Mutational analysis of an antibody Fv against a Flavobacteriales nucleotidyltransferase

The surface covered by the starting antibody Fv on its target, a nucleotidyltransferase from Flavobacteriales, consisted mainly of helices and a short loop. The heavy chain (HC) lay across the loop and a largely nonpolar helical patch, while the light chain (LC) met a region rich in charged side chains. All structures were generated by modelling, and all effects on binding were predicted from those structures, not measured.

Target sequence: MELDIRYKQRFANYTKALEQLKKALYYFEENAKNEKNDFLEIIGISVIKSFEFSFELAWNLMKDYATYQGITNVAGSRDAIREAFAMGLINEKNQMIWREMIISRNQSSHTYNQSTATDILKKIKEDYLFAFQDFEEKMKPLSQ

Starting design: VH: QVQLVQSGAEVKKPGSSVKVSCKASGYNFLGYQIHWVRQAPGQGLEWMGWILLALGATQYNEKFKGRVTITADKSTSTAYMELSSLRSEDTAVYYCARGWSGFDYWGQGTTVTVSS VL: DIQMTQSPSSLSASVGDRVTITCKASQNIRRYLAWYQQKPGKAPKSLISSASTLQSGVPSRFSGSGSGTDFTLTISSLQPEDFATYFCQQSYSTPYTFGQGTKVEIK

Structure prediction before any mutation:
Amino acid sequence: MELDIRYKQRFANYTKALEQLKKALYYFEENAKNEKNDFLEIIGISVIKSFEFSFELAWNLMKDYATYQGITNVAGSRDAIREAFAMGLINEKNQMIWREMIISRNQSSHTYNQSTATDILKKIKEDYLFAFQDFEEKMKPLSQ
Amino acid sequence: QVQLVQSGAEVKKPGSSVKVSCKASGYNFLGYQIHWVRQAPGQGLEWMGWILLALGATQYNEKFKGRVTITADKSTSTAYMELSSLRSEDTAVYYCARGWSGFDYWGQGTTVTVSS
Amino acid sequence: DIQMTQSPSSLSASVGDRVTITCKASQNIRRYLAWYQQKPGKAPKSLISSASTLQSGVPSRFSGSGSGTDFTLTISSLQPEDFATYFCQQSYSTPYTFGQGTKVEIK
Repeated sequence: MELDIRYKQRFANYTKALEQLKKALYYFEENAKNEKNDFLEIIGISVIKSFEFSFELAWNLMKDYATYQGITNVAGSRDAIREAFAMGLINEKNQMIWREMIISRNQSSHTYNQSTATDILKKIKEDYLFAFQDFEEKMKPLSQ
Repeated sequence: QVQLVQSGAEVKKPGSSVKVSCKASGYNFLGYQIHWVRQAPGQGLEWMGWILLALGATQYNEKFKGRVTITADKSTSTAYMELSSLRSEDTAVYYCARGWSGFDYWGQGTTVTVSS
Repeated sequence: DIQMTQSPSSLSASVGDRVTITCKASQNIRRYLAWYQQKPGKAPKSLISSASTLQSGVPSRFSGSGSGTDFTLTISSLQPEDFATYFCQQSYSTPYTFGQGTKVEIK
């Protein structure tokens, strides 16, 4: 009972985190069109932080669902993503992207590196948001 | 209209430095990387580095190893590329370009000639 | 460094011809591939970004395809203004690198 509720509660939070990530990215892109807007630095940081939060929720959702399925010894994000892939929750087209996100998440939090943050921002727009959305769609029918 | 306007041609002696400017208009200068790309006569294109002011970041092609410095002035929306310890093989047209996944707008180019 | 290899180095074609230029990356760059057109004495012009996204103002006769390591630029019906040199470029990881170029000449 409580285990069933845990991953469903995690999914609800994950969906909210994705909406915040989408909103932050939208504001970054729209404000990049405005010639005289000083908020871009703050918005850029917000996109990175929303990515970090969404990634943490995603792999913890994978872990909570794996626990619901009787899988134990999921220690961290690498284990959770591996199990989610084995369970068919991650499309094969996104496997490389999820592995890359592990690296990007570690770089964004462990070592200040502005050029790494810029690479992450580009890849959030081009790849990571879509990978999060594909995972959301896989989890949606399981979380009803 | 997005526009990148570069400074004029330069003739330099070996061992000196050159600083090329790139004034951006028509968009938020903070929100896109500005890249520097050079093209030697009759040759292909060579990426030198980029700057992004929104995150206060730069990155350089290691080939140039401390000879290239990319800066920008937010108040004038102008990026700069400085190449030091010039050699004859640095003779090229130097372009600034804006973009993330592809370089959608380019400056007109700045010819730098290095000769004794 | 990621090497970008174009084929052919040059080609001759007539107005109306279908032209295909290929670009091979030395490692997987997913869709981080752009195509540029350059005429003598001019800056490069962006044609395609993200392997297949046609840039604003670029005629629909230009198209891009591919992902991973193998990419193609196609001009479906060559026009007089299309005689130029074409470059591919990867933006997956630094240093960003260009192909050596393909010169398209009038036959």

Residues were numbered sequentially along each chain, not by an antibody convention. Binder residues carry the prefix HC or LC, and all others belong to the target. Each trial mutated the best design so far, called the incumbent, and was compared with it.

1. LC S50I with LC Y92H was strongly disfavored by the calculation. In the starting design, LC Ser50 in CDR-L2 hydrogen-bonded to target Glu126, and LC Tyr92 in CDR-L3 rested against Met96. The variant could not be placed reliably on the target, so its contacts were unknown. Isoleucine has no hydroxyl to offer a carboxylate, which may have contributed, but the two mutations were not separated.

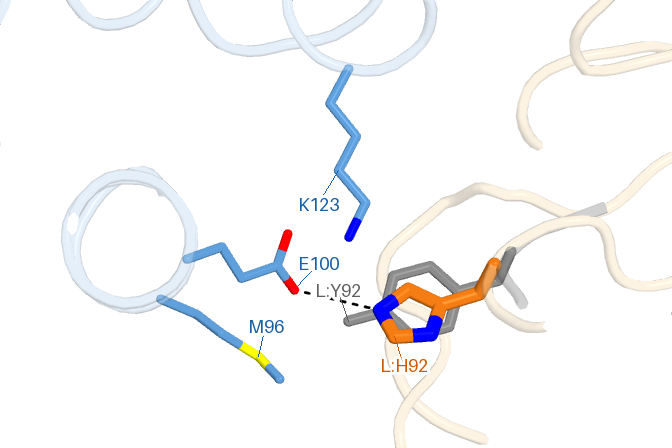
LC Y92H beside target Met96, Glu100 and Lys123, with the old side chain in gray, the new one in orange and target residues in blue. Here and below, any dashes link polar atoms that lie close in one sampled model; the text goes by what most predictions agree on, which may be fewer bonds.

2. HC L52I alone gave a much lower predicted affinity. HC Leu52, in CDR-H2, had lain against target Thr118, and no dependable binding mode emerged for its replacement. Because the two side chains are hydrophobic isomers, shape was the likelier cause: isoleucine branches next to the backbone and may have fitted this part of the loop poorly.

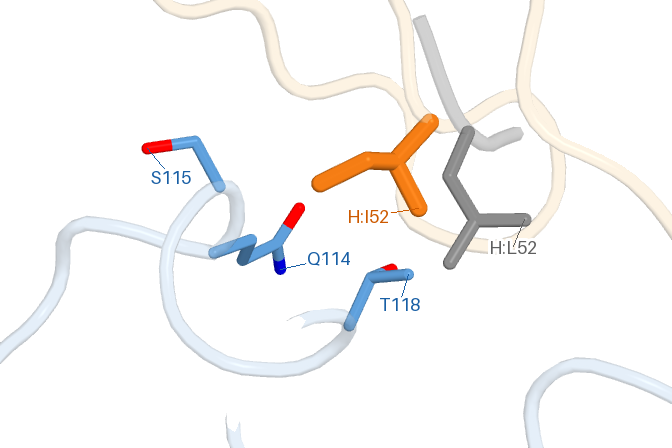
HC L52I with target Gln114, Ser115 and Thr118.

3. HC G31S combined with LC Y96K produced a far poorer predicted binder. HC Gly31 in CDR-H1 had only grazed target Phe28, Ala32 and Leu40, whereas LC Tyr96 in CDR-L3 had hydrogen-bonded to Lys122. The new complex was too uncertain to interpret. A lysine near Lys122 could have been repelled, and a serine could have crowded the space left by glycine, but neither explanation was tested alone.

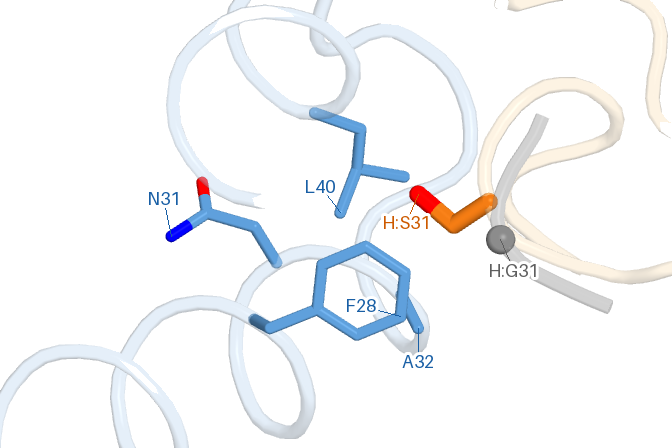
HC G31S, laid onto the earlier design's pose, with target Phe28, Asn31, Ala32 and Leu40.

4. With HC W100L, predicted affinity decreased sharply. HC Trp100 in CDR-H3 had bridged target Phe28 on one helix and Thr118, Leu121 and Lys122 on another. The variant had no trustworthy modelled position. Leucine preserves hydrophobicity but lacks the broad, flat face of an indole, and it probably could not span this patch.

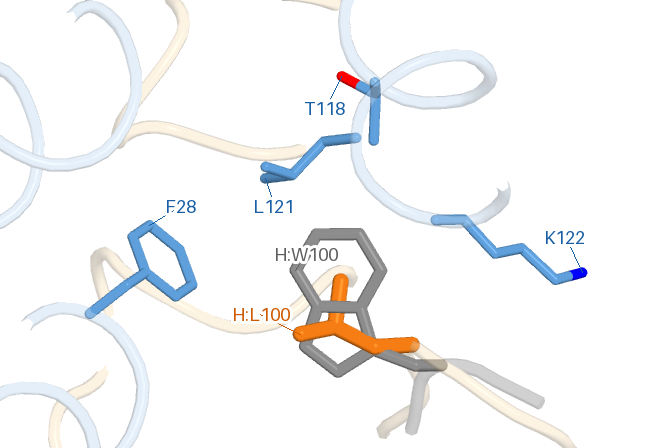
HC W100L among target Phe28, Thr118, Leu121 and Lys122.

5. HC Q59A left predicted affinity essentially unchanged. HC Gln59 in CDR-H2 had packed against target Ser115, which the shorter alanine scarcely reached, so that contact appeared to contribute little. The starting design remained the incumbent.

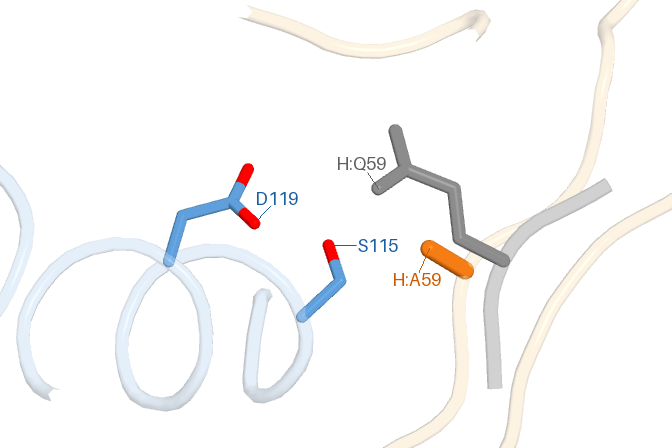
HC Q59A near target Ser115 and Asp119.

6. HC N28L with HC Q59S underperformed severely in silico. HC Asn28 in CDR-H1 had hydrogen-bonded to the backbone of target Asn31, Asn34 and Asn37, formed a main-chain hydrogen bond with Ala32, and packed against Ala32 and Leu40. HC Gln59 had touched Ser115. No reliable complex was obtained. Since shortening HC Gln59 had been tolerated in trial 5, suspicion fell mainly on leucine, whose side chain cannot hydrogen-bond, although serine was not tested separately.

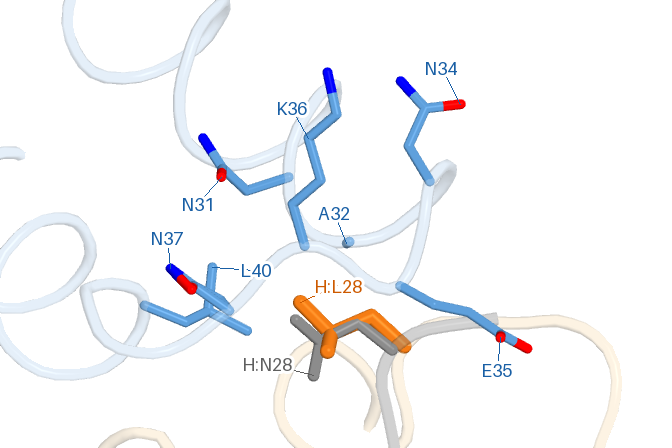
HC N28L with target Asn31, Ala32, Asn34, Asn37 and Leu40.

7. HC A54V with HC A57S, both in CDR-H2, was favored by the calculation and became the incumbent. HC Ala54 had contacted target Phe28; valine kept that contact and extended to Leu40 and Glu41. HC Ala57 had packed against Gln114, whereas serine only brushed Thr111 and Gln114. Elsewhere, HC Leu55 gained contact with Tyr112, HC Leu30 left Leu40, and HC Asn28 lost its hydrogen bonds to Asn31 and Asn34. Fuller nonpolar packing by valine was a plausible explanation, but the gain belonged to the pair.

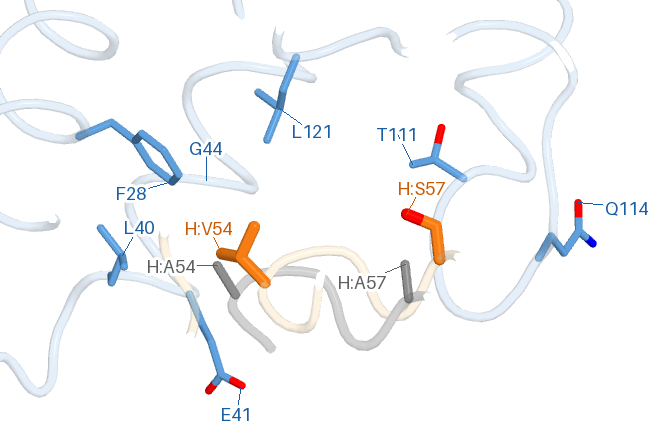
HC A54V and HC A57S with target Phe28, Leu40, Glu41, Thr111 and Gln114.

8. LC R30K and LC Y32S, both in CDR-L1, together lowered predicted affinity greatly. LC Arg30 had formed salt bridges with target Glu100 and Asp127 and lain along Met96 and Ile97, despite the nearby positive charge of Lys123. LC Tyr32 had contacted Lys122, Lys123, Glu126 and Asp127, hydrogen-bonding to the last. The variant's placement was unresolved. Lysine retains the charge but not the forked guanidinium group, and serine retains a hydroxyl without the ring's reach, so either loss could have mattered.

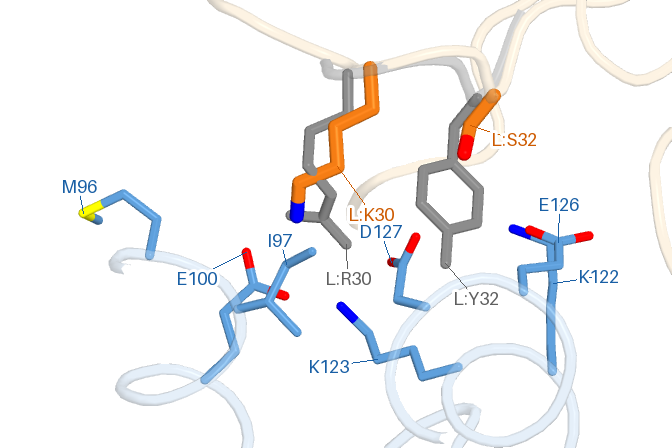
LC R30K and LC Y32S with target Met96, Ile97, Glu100, Lys122, Lys123, Glu126 and Asp127.

9. The pairing of HC L30T with LC Y96W was heavily disfavored by the calculation. In the incumbent, HC Leu30 in CDR-H1 touched target Glu41, and LC Tyr96 hydrogen-bonded to Asp119 and Lys122. New contacts could not be assigned with confidence. Tryptophan may have been too bulky for this polar site, or the shorter, branched threonine may have disturbed CDR-H1.

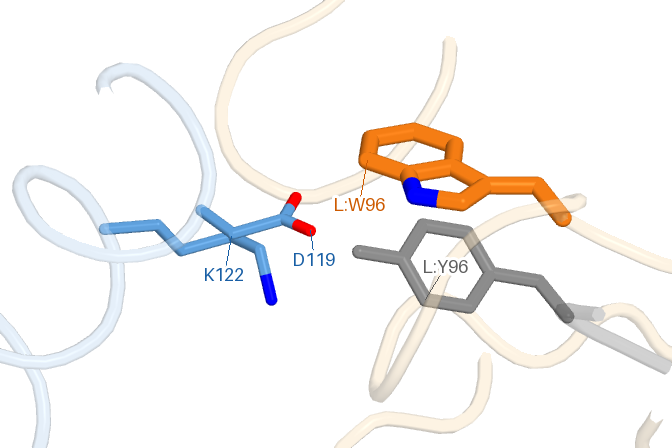
LC Y96W beside target Asp119 and Lys122.

10. HC G26F with HC Y27R, neighbors in CDR-H1, made a much poorer predicted binder. The backbone of HC Gly26 had hydrogen-bonded to target Glu35, while HC Tyr27 only skimmed the stretch from Ala32 to Glu35. Modelling gave no credible arrangement for the variant, and these light contacts did not explain so large a loss. A change in the conformation of CDR-H1 was one possibility. The design from trial 7 was retained.

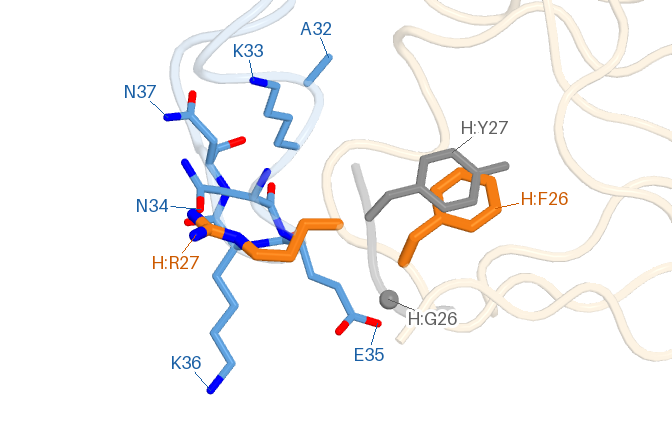
HC G26F and HC Y27R, laid onto the earlier design's pose, with target residues Ala32 through Asn37.

11. After HC S101T and LC Y96N, predicted affinity increased, and both mutations were carried forward. HC Ser101 in CDR-H3 had hydrogen-bonded to target Glu126; threonine, with its extra methyl group, instead packed against Lys122 and Glu126. LC Asn96 made no persistent contact, giving up the tyrosine's hydrogen bonds to Asp119 and Lys122. Those bonds were thus dispensable in this setting, which suggested that trials 3 and 9 had suffered from the particular replacements or their accompanying mutations. Which change produced the gain was not established.

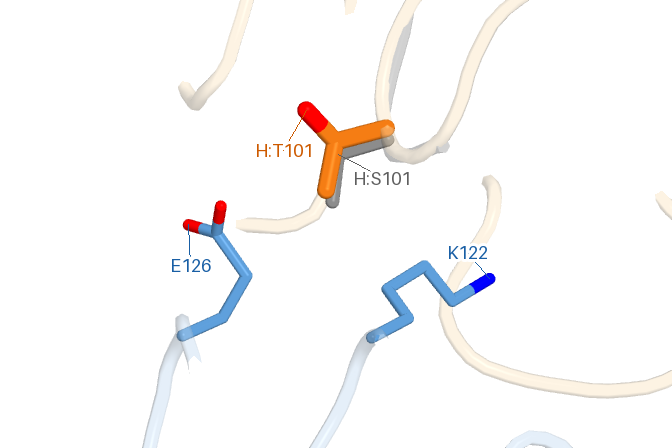
HC S101T with target Lys122 and Glu126.

12. HC Q33P with HC W100L underperformed the incumbent in silico by a wide margin and was discarded. HC Gln33 in CDR-H1 had hydrogen-bonded to target Asp119, whereas proline lay against Thr118. HC Leu100 kept the tryptophan's contacts with Leu121 and Lys122 but lost Phe28. HC Leu52 gained contact with Thr118, HC Leu55 reached Gly44 and Ala117, and LC Arg30 was no longer close to Lys123, yet these shifts did not compensate. Together with trial 4, the result pointed to the missing indole as the probable cause.

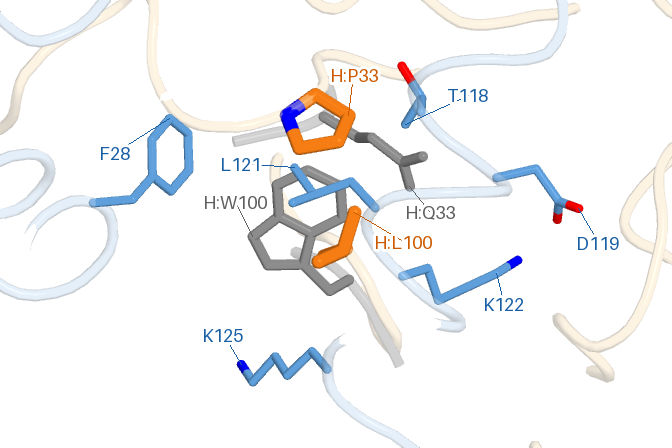
HC W100L and HC Q33P with target Phe28, Thr118, Asp119, Leu121 and Lys122.

13. The CDR-H2 mutations HC W50H, HC L52F and HC L55F yielded a better predicted binder, which became the incumbent. HC Trp50 had packed against target Asp119, while histidine only grazed Thr118. HC Leu52 had by then only marginal contact with Leu121, but phenylalanine packed against both Thr118 and Leu121. HC Phe55 kept the leucine's contacts with Ile48 and Leu121, lost Thr111, and added Gly44, Gln114, Ala117 and Thr118. Nearby, HC Leu30 regained Leu40, HC Ser57 met Ser115, and HC Gln33 exchanged its bond to Asp119 for packing against Thr118, while HC Tyr32 lost Ala32 and HC Val54 lost Phe28. Small helical residues such as Gly44 and Ala117 can leave room for an aromatic ring, so better filling was a reasonable inference, although no single mutation could be credited.

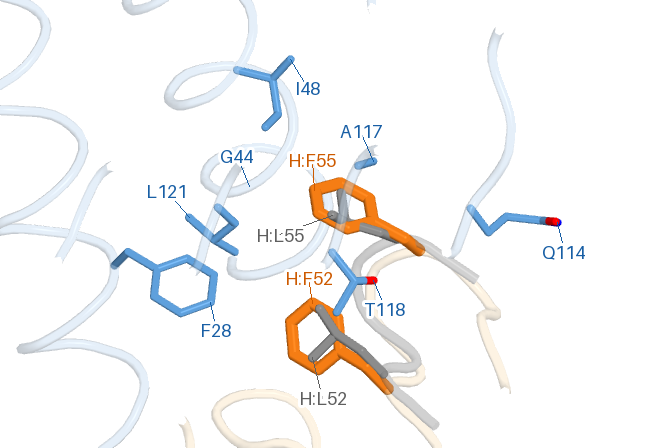
HC L52F and HC L55F with target Phe28, Gly44, Ile48, Gln114, Ala117, Thr118 and Leu121.

14. For HC V54I, HC G56S and LC R30M together, predicted affinity was far lower, and the incumbent stood. In CDR-H2, HC Val54 had packed against target Leu40, and HC Gly56 had lightly touched Gln114. LC Arg30 had contacted Ile97 and formed salt bridges with Glu100 and Asp127. The variant's binding geometry remained uncertain. Uncharged methionine cannot form those bridges, but added bulk or reduced flexibility in CDR-H2 could also have been responsible.

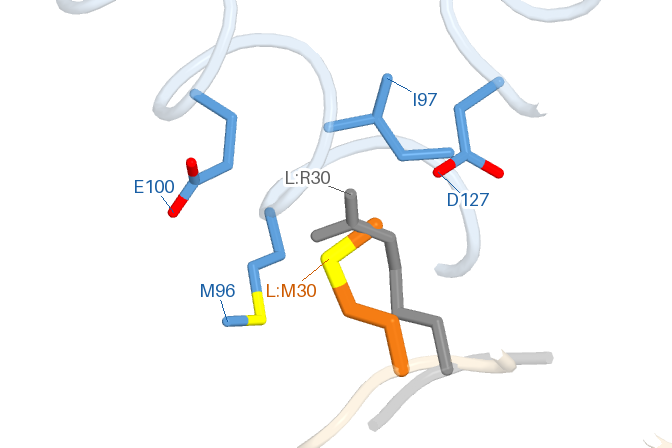
LC R30M with target Met96, Ile97, Glu100 and Asp127.

15. HC Q33P on its own outperformed the incumbent in silico and was kept. HC Gln33 had packed against target Thr118; proline made no lasting target contact, and HC Trp100 now reached Thr118. The benefit was therefore probably indirect, through a stiffer CDR-H1 or more room for the tryptophan. This supported the view that HC W100L had caused the loss in trial 12, although CDR-H2 had also changed in the meantime.

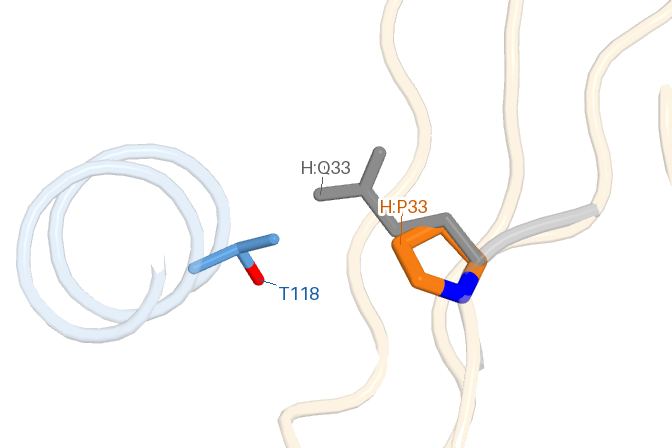
HC Q33P beside target Thr118.

The design from trial 15 was the best overall, with a confidently modelled interface and a far higher predicted affinity than the start. It carried HC Q33P, W50H, L52F, A54V, L55F, A57S and S101T, together with LC Y96N.

Final design: VH: QVQLVQSGAEVKKPGSSVKVSCKASGYNFLGYPIHWVRQAPGQGLEWMGHIFLVFGSTQYNEKFKGRVTITADKSTSTAYMELSSLRSEDTAVYYCARGWTGFDYWGQGTTVTVSS VL: DIQMTQSPSSLSASVGDRVTITCKASQNIRRYLAWYQQKPGKAPKSLISSASTLQSGVPSRFSGSGSGTDFTLTISSLQPEDFATYFCQQSYSTPNTFGQGTKVEIK

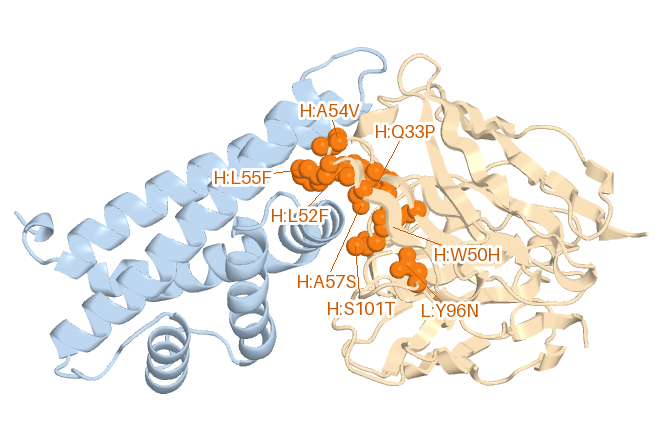
The whole final complex, with the target in pale blue, the binder in pale orange and side chains that differ from the start as orange spheres.

Overall, the predictions favored broad aromatic side chains on the helical patch around target Phe28, Ile48, Thr118 and Leu121. HC Trp100 had the most direct support, while HC Phe52 and HC Phe55, like HC Val54 against Leu40, were favored within combinations. Around this core, the preferred designs kept polar partners: HC Asn28 for the target backbone between Asn31 and Asn37, LC Arg30 for Glu100 and Asp127, LC Tyr32 for Asp127, and small hydroxyl side chains at LC position 50 and HC position 101 for Glu126. Evidence for these came only from combined mutations.

Not every contact was needed, since the calculation favored proline at HC position 33, tolerated alanine at HC position 59, and accepted asparagine at LC position 96 alongside HC Thr101. It argued most clearly against leucine at HC position 100 and isoleucine at HC position 52, and less directly against removing the polar partners, replacing the glycines of CDR-H1 and CDR-H2, or placing positive charge or extra bulk at LC position 96.